The target was a DUF892 family protein from Sanguibacter. The site combined a mostly polar helical surface with a greasier helical stretch and the neighbouring loops.

Target sequence: MSTTIEPRLLSIYLNDHVTGATAGLQRVQRMASAYDRPSLAAALSRFEQEFTEERQWLVRTAVSLGVTRNKPKALLASVAETVGRLKLNGRAVEQSPLSPLLELEILRGAVLGKLSGWQTLEAHAAGLGLSPEQVEHLHHLQRQAVAQKDTISALLEEIRPEAFSS

The starting design was a 90-residue minibinder that met this site with two helices and their connecting loop.

Starting sequence: SGLGEAVAKLKARKKRLKNIRVLAAEMREIGTSIEEIQEDLAYEDANPEAAVLSAEERAFLENAVVEFREFLVDFQAKIEKYEAEERAAQ

Folding the sequences together gives this model.
Amino acid sequence: MSTTIEPRLLSIYLNDHVTGATAGLQRVQRMASAYDRPSLAAALSRFEQEFTEERQWLVRTAVSLGVTRNKPKALLASVAETVGRLKLNGRAVEQSPLSPLLELEILRGAVLGKLSGWQTLEAHAAGLGLSPEQVEHLHHLQRQAVAQKDTISALLEEIRPEAFSS
Amino acid sequence: SGLGEAVAKLKARKKRLKNIRVLAAEMREIGTSIEEIQEDLAYEDANPEAAVLSAEERAFLENAVVEFREFLVDFQAKIEKYEAEERAAQ
């Protein structure tokens, strides 16, 4: 009925989003140790749980669609950097009042990219042969991404007045 | 004075609680890295025709998981030490 979905293009797209999902989750994990503000701590705790489940679903779904895994050379470099950082007896990165503003801006961008990924999968649900359960979950994931973006926007409004203070 | 000592104790407690929080967050980030490695290795085990890791690259990743687990043990022990210090200070 529809034209064949090109597996190479699908693999590039979904692997990029898996990479982004891992990076977003690890950013949330790092931010959780850096900031004491209760509203931020509560949101980061919820995001960590949500991002973990989202990433796991995306990985499983990509595998079910026959997507070949990403190039492991990027993984090798990332792993080597993490091991090196930990062996240097790494300290928490020194934080400034500007850090929460910049990190939340980056995180909101990542959430919007994630939302685009869910929208693209839904737009191709029939051609990909997604089950009704997978389509319903994509609707949930889209609503969750919008809620995450709105939460981050509200946190930015709390933090923005303090961004240039010592 | 008694006020100066109270301020010093509060600063020490704040630093100790932050250290616990930092170690716990590092452990969660390491857990995510282990998961990512294991997913890639499992994919290559299940799909040998698509595998691109050399034997040396695979051994490096397997050893990284071992090292990460050693960090998890060390970080947990540090957290327990800080928690004991917190109990002793109460």

All structures and binding effects described here were computed, and none was measured. Each step applied changes to the reference, the best design up to that point.

## Step 1: binder Ala25 and Leu53

With leucine in place of Ala25 and phenylalanine in place of Leu53, predicted binding was weaker. Ala25 had rested against target Ser33, whereas leucine found no stable partner. The loop phenylalanine kept target Pro72 and added Leu76, but the binder shifted and its Arg28 lost contacts with target Gln29 and Glu48. Leucine may have fitted its spot poorly.

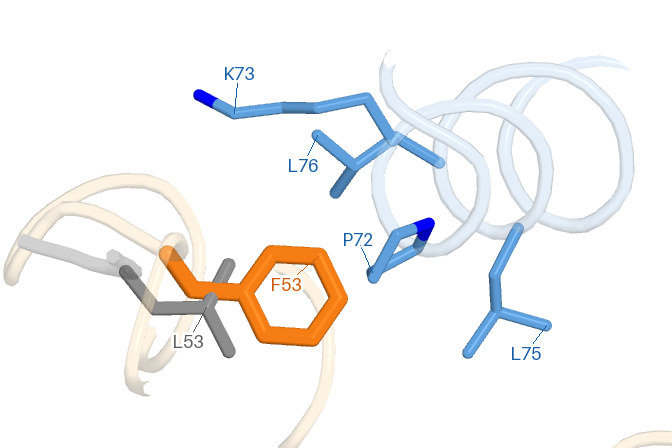
Phenylalanine in place of Leu53 near target Pro72 and Leu76, with the old binder overlaid on the new pose (old side chain gray, new orange, target blue). Each close-up shows one of several predicted models, with close polar atoms joined by dashes; the text counts only contacts that most of the models share.

## Step 2: binder Glu29 and Glu36

Tryptophan in place of Glu29 and glycine in place of Glu36 decreased predicted affinity. Tryptophan still lay against target Gln26, Gln29 and Arg30, but could not reproduce the glutamate's salt bridges to Arg30 and Arg85. Glycine, which also tends to destabilize helices, only grazed target Leu75, where Glu36 had rested. The binder shifted, and either change could have contributed.

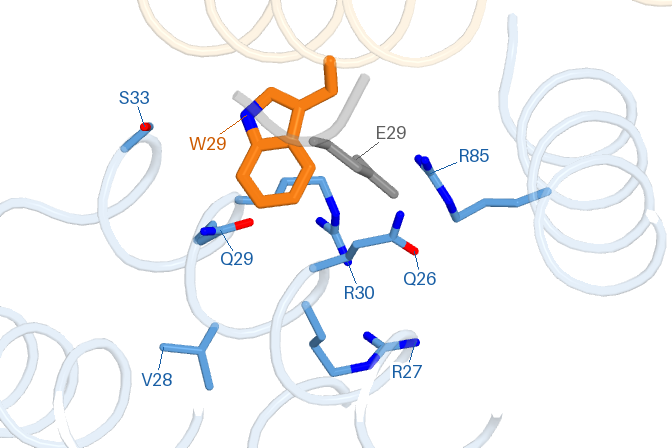
Tryptophan in place of Glu29 near target Gln26, Gln29, Arg30 and Arg85.

## Step 3: binder Arg21 and Glu57

The design with valine in place of Arg21 and arginine in place of Glu57 came out far behind in the prediction. Arg21 had formed a salt bridge with target Asp36, which valine cannot do, and Glu57 had leaned on target Leu76. The variant could not be placed reliably, so its contacts were unknown.

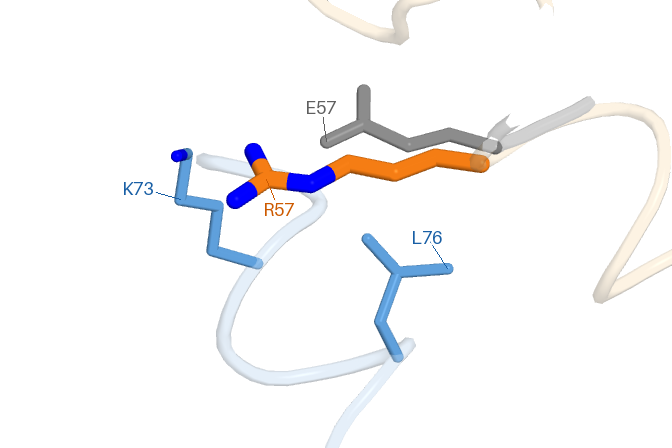
Arginine in place of Glu57 near target Lys73 and Leu76, overlaid on the earlier pose.

## Step 4: binder Glu36 and Lys78

Predicted affinity decreased with arginine in place of Glu36 and histidine in place of Lys78. Glu36 had lain against target Leu75, while Lys78 had no regular partner. Another positive charge might have been unwelcome on this arginine-rich surface, but the variant's position was too uncertain to tell.

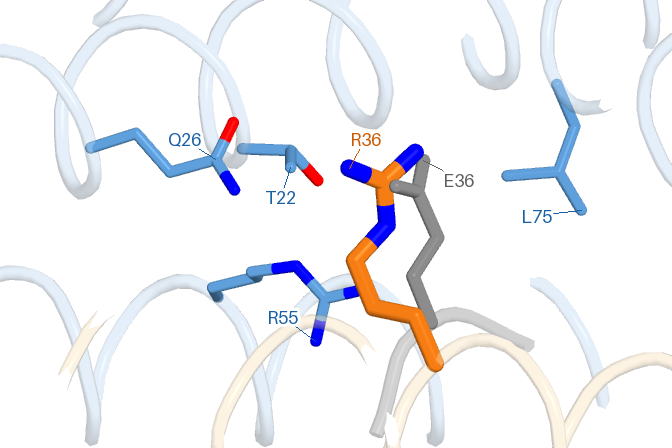
Arginine in place of Glu36 near target Thr22, Arg55 and Leu75, overlaid on the earlier pose.

## Step 5: binder Ala25 and Asp40

Serine in place of Ala25 and tyrosine in place of Asp40 made predicted binding much stronger. Serine stayed against target Ser33 and added a hydrogen bond to the backbone of target Gln29. Tyrosine gave up the aspartate's salt bridge to target Arg69 but spread across Arg69, Pro72 and Leu75, a surface suited to a broad ring. Binder Lys18 and Tyr43 also gained hydrogen bonds to the target backbone. Neither change could be credited alone, and both entered the new reference.

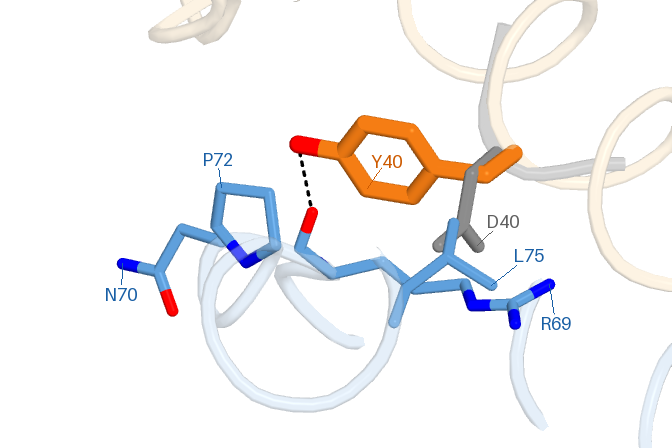
Tyrosine in place of Asp40 near target Arg69, Asn70, Pro72 and Leu75.

## Step 6: binder Arg28 and Glu29

With threonine in place of Arg28 and aspartate in place of Glu29, predicted affinity decreased sharply. Arg28 had engaged target Gln29 and formed a salt bridge with Glu48, and threonine held neither. Aspartate lost the glutamate's salt bridge to target Arg30 and its contacts with Gln26, and the binder moved. Both side chains were probably too short for their partners.

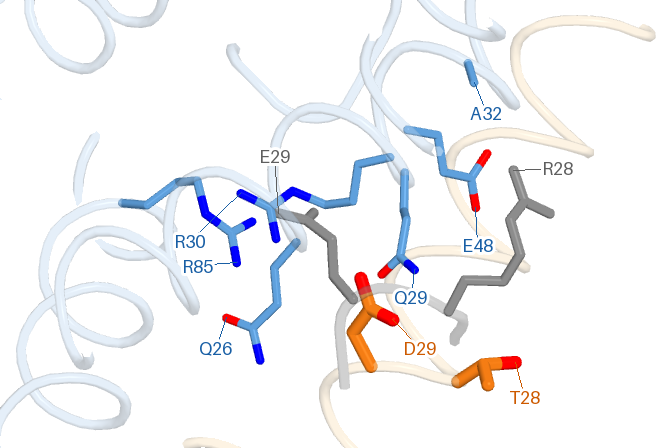
Threonine in place of Arg28 and aspartate in place of Glu29 near target Gln29, Arg30 and Glu48.

## Step 7: binder Glu26 and Glu29

Leucine in place of Glu26 and aspartate in place of Glu29 left the design behind in the prediction. Leucine gave up the salt bridge to target Arg85 and found nothing in exchange. Aspartate hydrogen-bonded to target Gln26 but again failed to pair with Arg30, suggesting that position 29 needed length as well as charge.

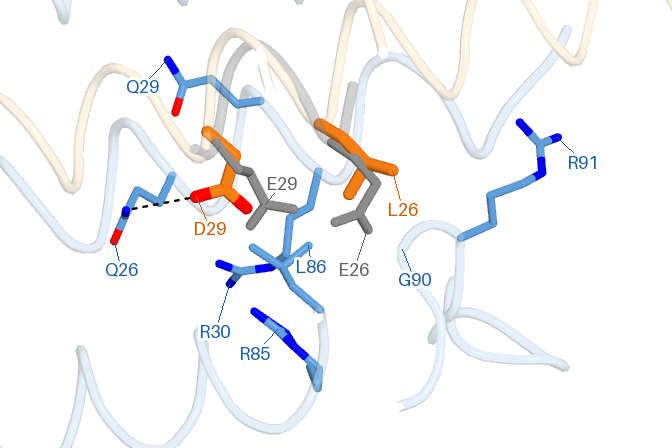
Leucine in place of Glu26 and aspartate in place of Glu29 near target Gln26, Arg30 and Arg85.

## Step 8: binder Val22 and Glu57

Predicted binding was essentially unchanged with lysine in place of Val22 and aspartate in place of Glu57. Valine had only brushed target Ser33, and lysine merely brushed Ser33 and Arg91. Aspartate preserved the contact with target Leu76. Binder Lys18 lost its hydrogen bond to target Ser33 without evident cost. Neither change was kept.

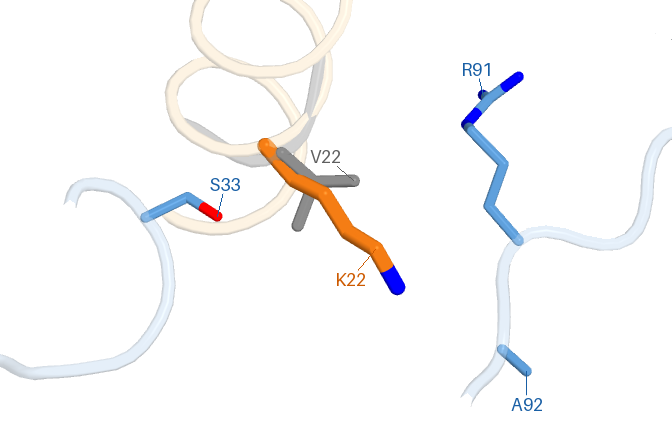
Lysine in place of Val22 near target Ser33, Arg91 and Ala92.

## Step 9: binder Glu29 and Phe71

Glycine in place of Glu29 and glutamine in place of Phe71 made predicted binding much weaker. Glycine lost the salt bridge to target Arg30 and most of the contact with Gln26. On the second helix, glutamine retained target Leu86 but not Lys87, which also lost its salt bridge to binder Glu67. Two separate patches were thus disturbed together.

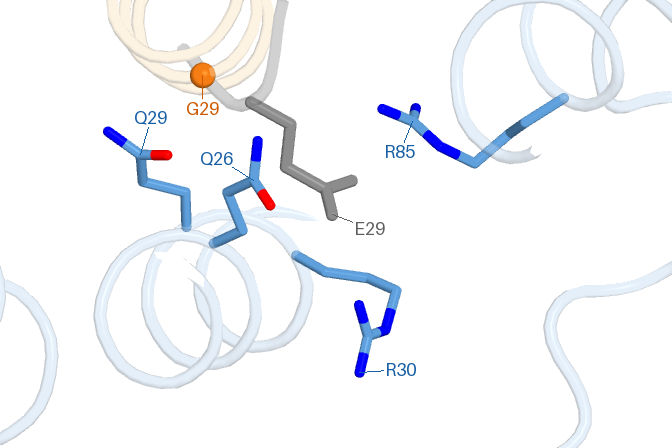
Glycine in place of Glu29 near target Gln26, Gln29, Arg30 and Arg85.

## Step 10: binder Glu26 and Tyr43

Asparagine in place of Glu26 and valine in place of Tyr43 increased predicted affinity. Asparagine only skimmed target Leu86 and Gly90, but binder Glu29 took over the salt bridge to Arg85. Valine kept the tyrosine's contacts with target Thr68 and Arg69, though not its hydrogen bond to the Arg69 backbone. Meanwhile, binder Tyr40 traded target Pro72 for a hydrogen bond to the Asn70 backbone, and binder Asn47 reached target Thr68. The smaller valine may have let this region settle, although its effect was not isolated. This variant became the reference.

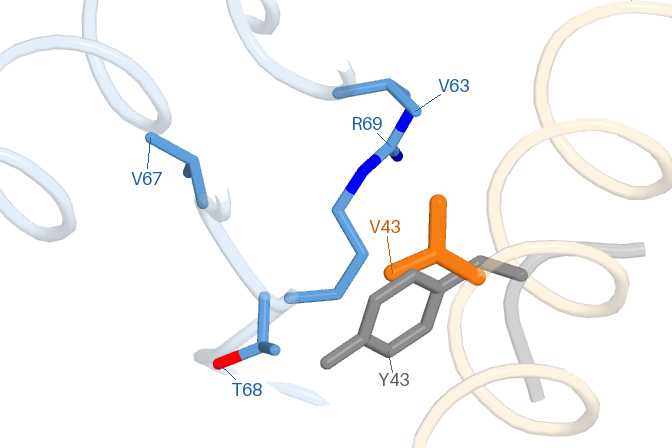
Valine in place of Tyr43 near target Val63, Val67, Thr68 and Arg69.

## Step 11: binder Arg21 and Tyr82

Predicted affinity decreased steeply with tyrosine in place of Arg21 and phenylalanine in place of Tyr82. The new tyrosine lay against target Ser33, but the salt bridge to Asp36 was gone. Position 82 had no lasting target contact in either form, making the lost charge pair the likelier cause, consistent with step 3.

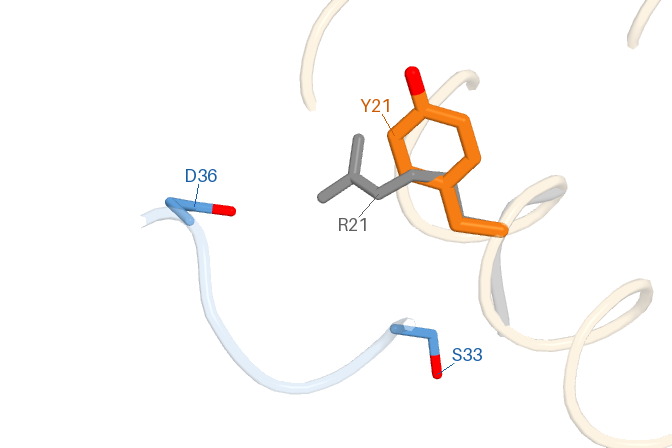
Tyrosine in place of Arg21 near target Ser33 and Asp36.

## Step 12: binder Tyr40 and Phe71

The design with phenylalanine in place of Tyr40 and methionine in place of Phe71 came out about level in the prediction. Phenylalanine lost the hydrogen bond to target Asn70 but kept Arg69 and Leu75 and added Lys71 and Pro72, suggesting that the ring mattered more than the hydroxyl. Methionine, also hydrophobic, retained target Leu86 and Lys87 and reached Val83. The reference stayed unchanged.

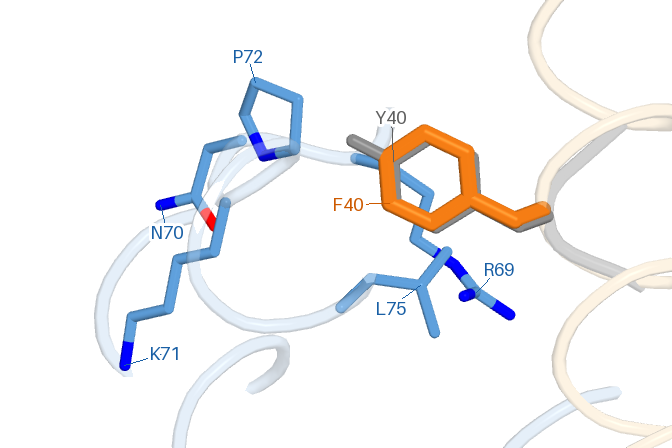
Phenylalanine in place of Tyr40 near target Arg69, Lys71, Pro72 and Leu75.

## Step 13: binder Glu35 and Phe75

With tyrosine in place of Glu35 and histidine in place of Phe75, predicted binding was far weaker. Glu35 had formed a salt bridge with target Arg55, which tyrosine hardly reached. The more polar histidine lost the phenylalanine's contact with target Leu86. Both the charge pair and the hydrophobic contact may have mattered.

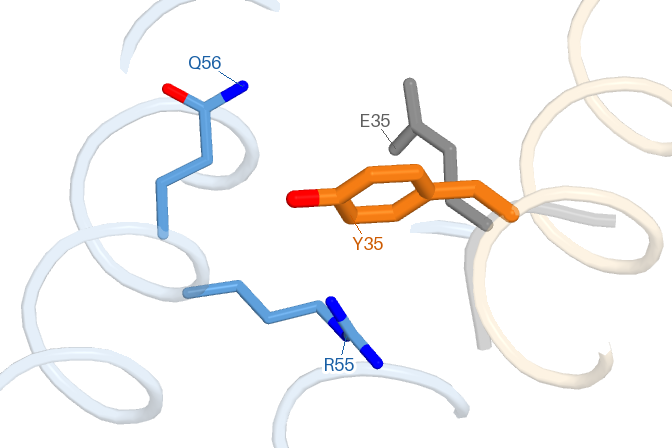
Tyrosine in place of Glu35 near target Arg55 and Gln56.

## Step 14: binder Tyr40 and Leu53

Lysine in place of Tyr40 and glutamine in place of Leu53 put the design far behind in the prediction. Tyr40 had covered target Arg69 and Leu75, while Leu53 had only grazed Pro72 and Leu76. No dependable arrangement emerged for the variant. Losing the ring and bringing a positive charge near target Arg69 was a plausible cause.

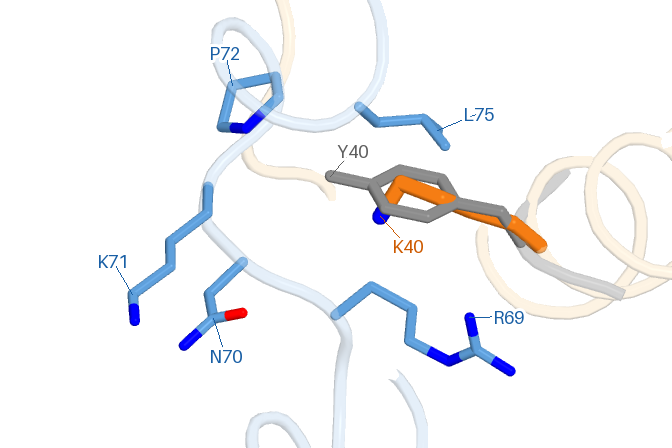
Lysine in place of Tyr40 near target Arg69, Asn70 and Leu75, overlaid on the earlier pose.

## Step 15: binder Lys18 and Glu67

Threonine in place of Lys18 and leucine in place of Glu67 greatly decreased predicted affinity. Threonine lost the lysine's hydrogen bond to the backbone of target Ser33, while leucine made fuller contact with target Val83 than glutamate had. That hydrogen bond had also vanished in step 8 without an overall penalty, so the contacts explained this drop poorly.

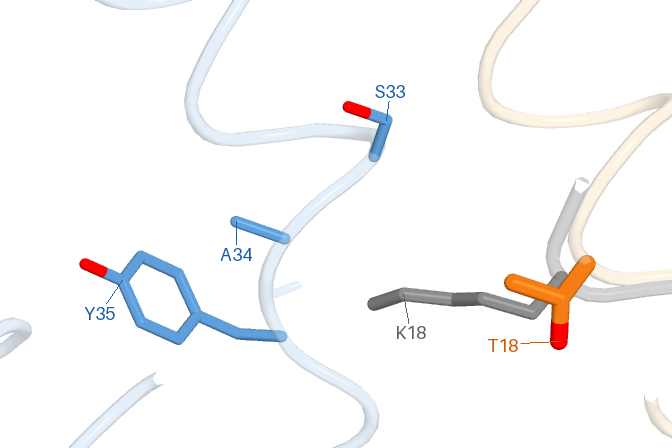
Threonine in place of Lys18 near target Ser33, Ala34 and Tyr35.

## Step 16: binder Ser25 and Phe60

Predicted binding was much weaker with arginine in place of Ser25 and leucine in place of Phe60. Arginine lost the serine's hydrogen bond to the backbone of target Gln29 and lay against Gln29 and the like-charged Arg30. Binder Arg28 lost some contact with target Glu48. Leucine kept target Leu76 but not Val79 or Ala80. Crowding at one position and underfilling at the other could both have contributed.

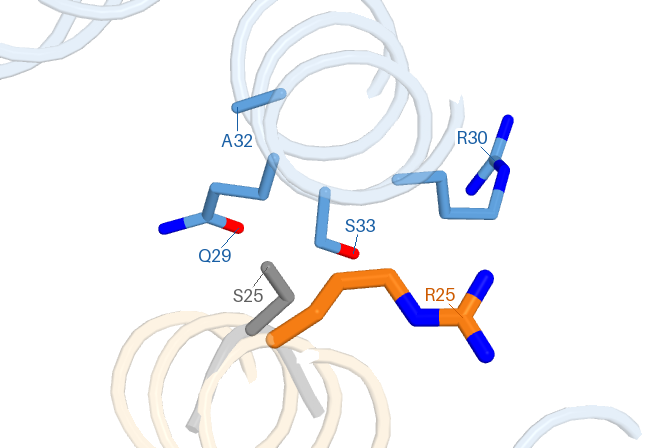
Arginine in place of Ser25 near target Gln29, Arg30 and Ser33.

## The resulting design

The best design came from step 10. It carried serine in place of Ala25, asparagine in place of Glu26, tyrosine in place of Asp40 and valine in place of Tyr43. Its predicted binding was much stronger than the starting design's, and its interface was modelled with confidence.

Final sequence: SGLGEAVAKLKARKKRLKNIRVLASNMREIGTSIEEIQEYLAVEDANPEAAVLSAEERAFLENAVVEFREFLVDFQAKIEKYEAEERAAQ

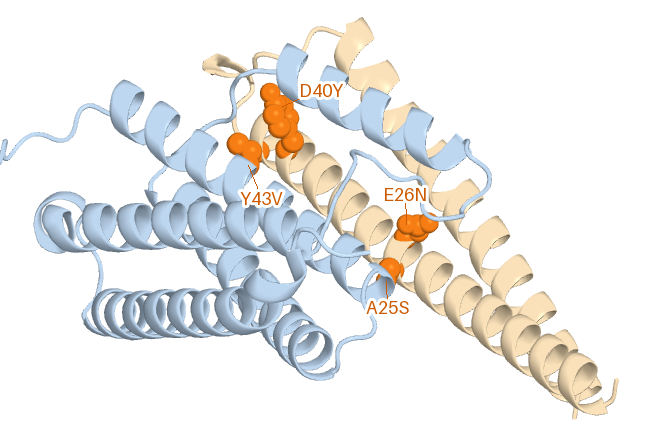
The final complex, with the target pale blue, the binder pale orange and the side chains that differ from the start as orange spheres.

## What the predictions favored

Because changes came in pairs, these preferences remained inferences. On the first helix, the predictions favored long, complementary charges: binder Arg21 facing target Asp36, Arg28 facing Glu48, Glu29 facing Arg30 and Arg85, and Glu35 facing Arg55. They also favored a small residue such as serine at binder position 25 and an aromatic ring at 40, over target Arg69 and Leu75. Valine sufficed at 43, and position 26 did not need a charge.

On the second helix, they favored large hydrophobic side chains against the target stretch from Leu75 to Leu86. Binder Phe60, Phe71 and Phe75 supplied these, alongside the untested Leu61 and Phe68, and methionine appeared acceptable at 71.

The predictions argued against shortening or neutralizing those charged side chains, putting bulk at binder position 25, adding positive charge at 36 or 40, and making the second helix's hydrophobic face smaller or more polar.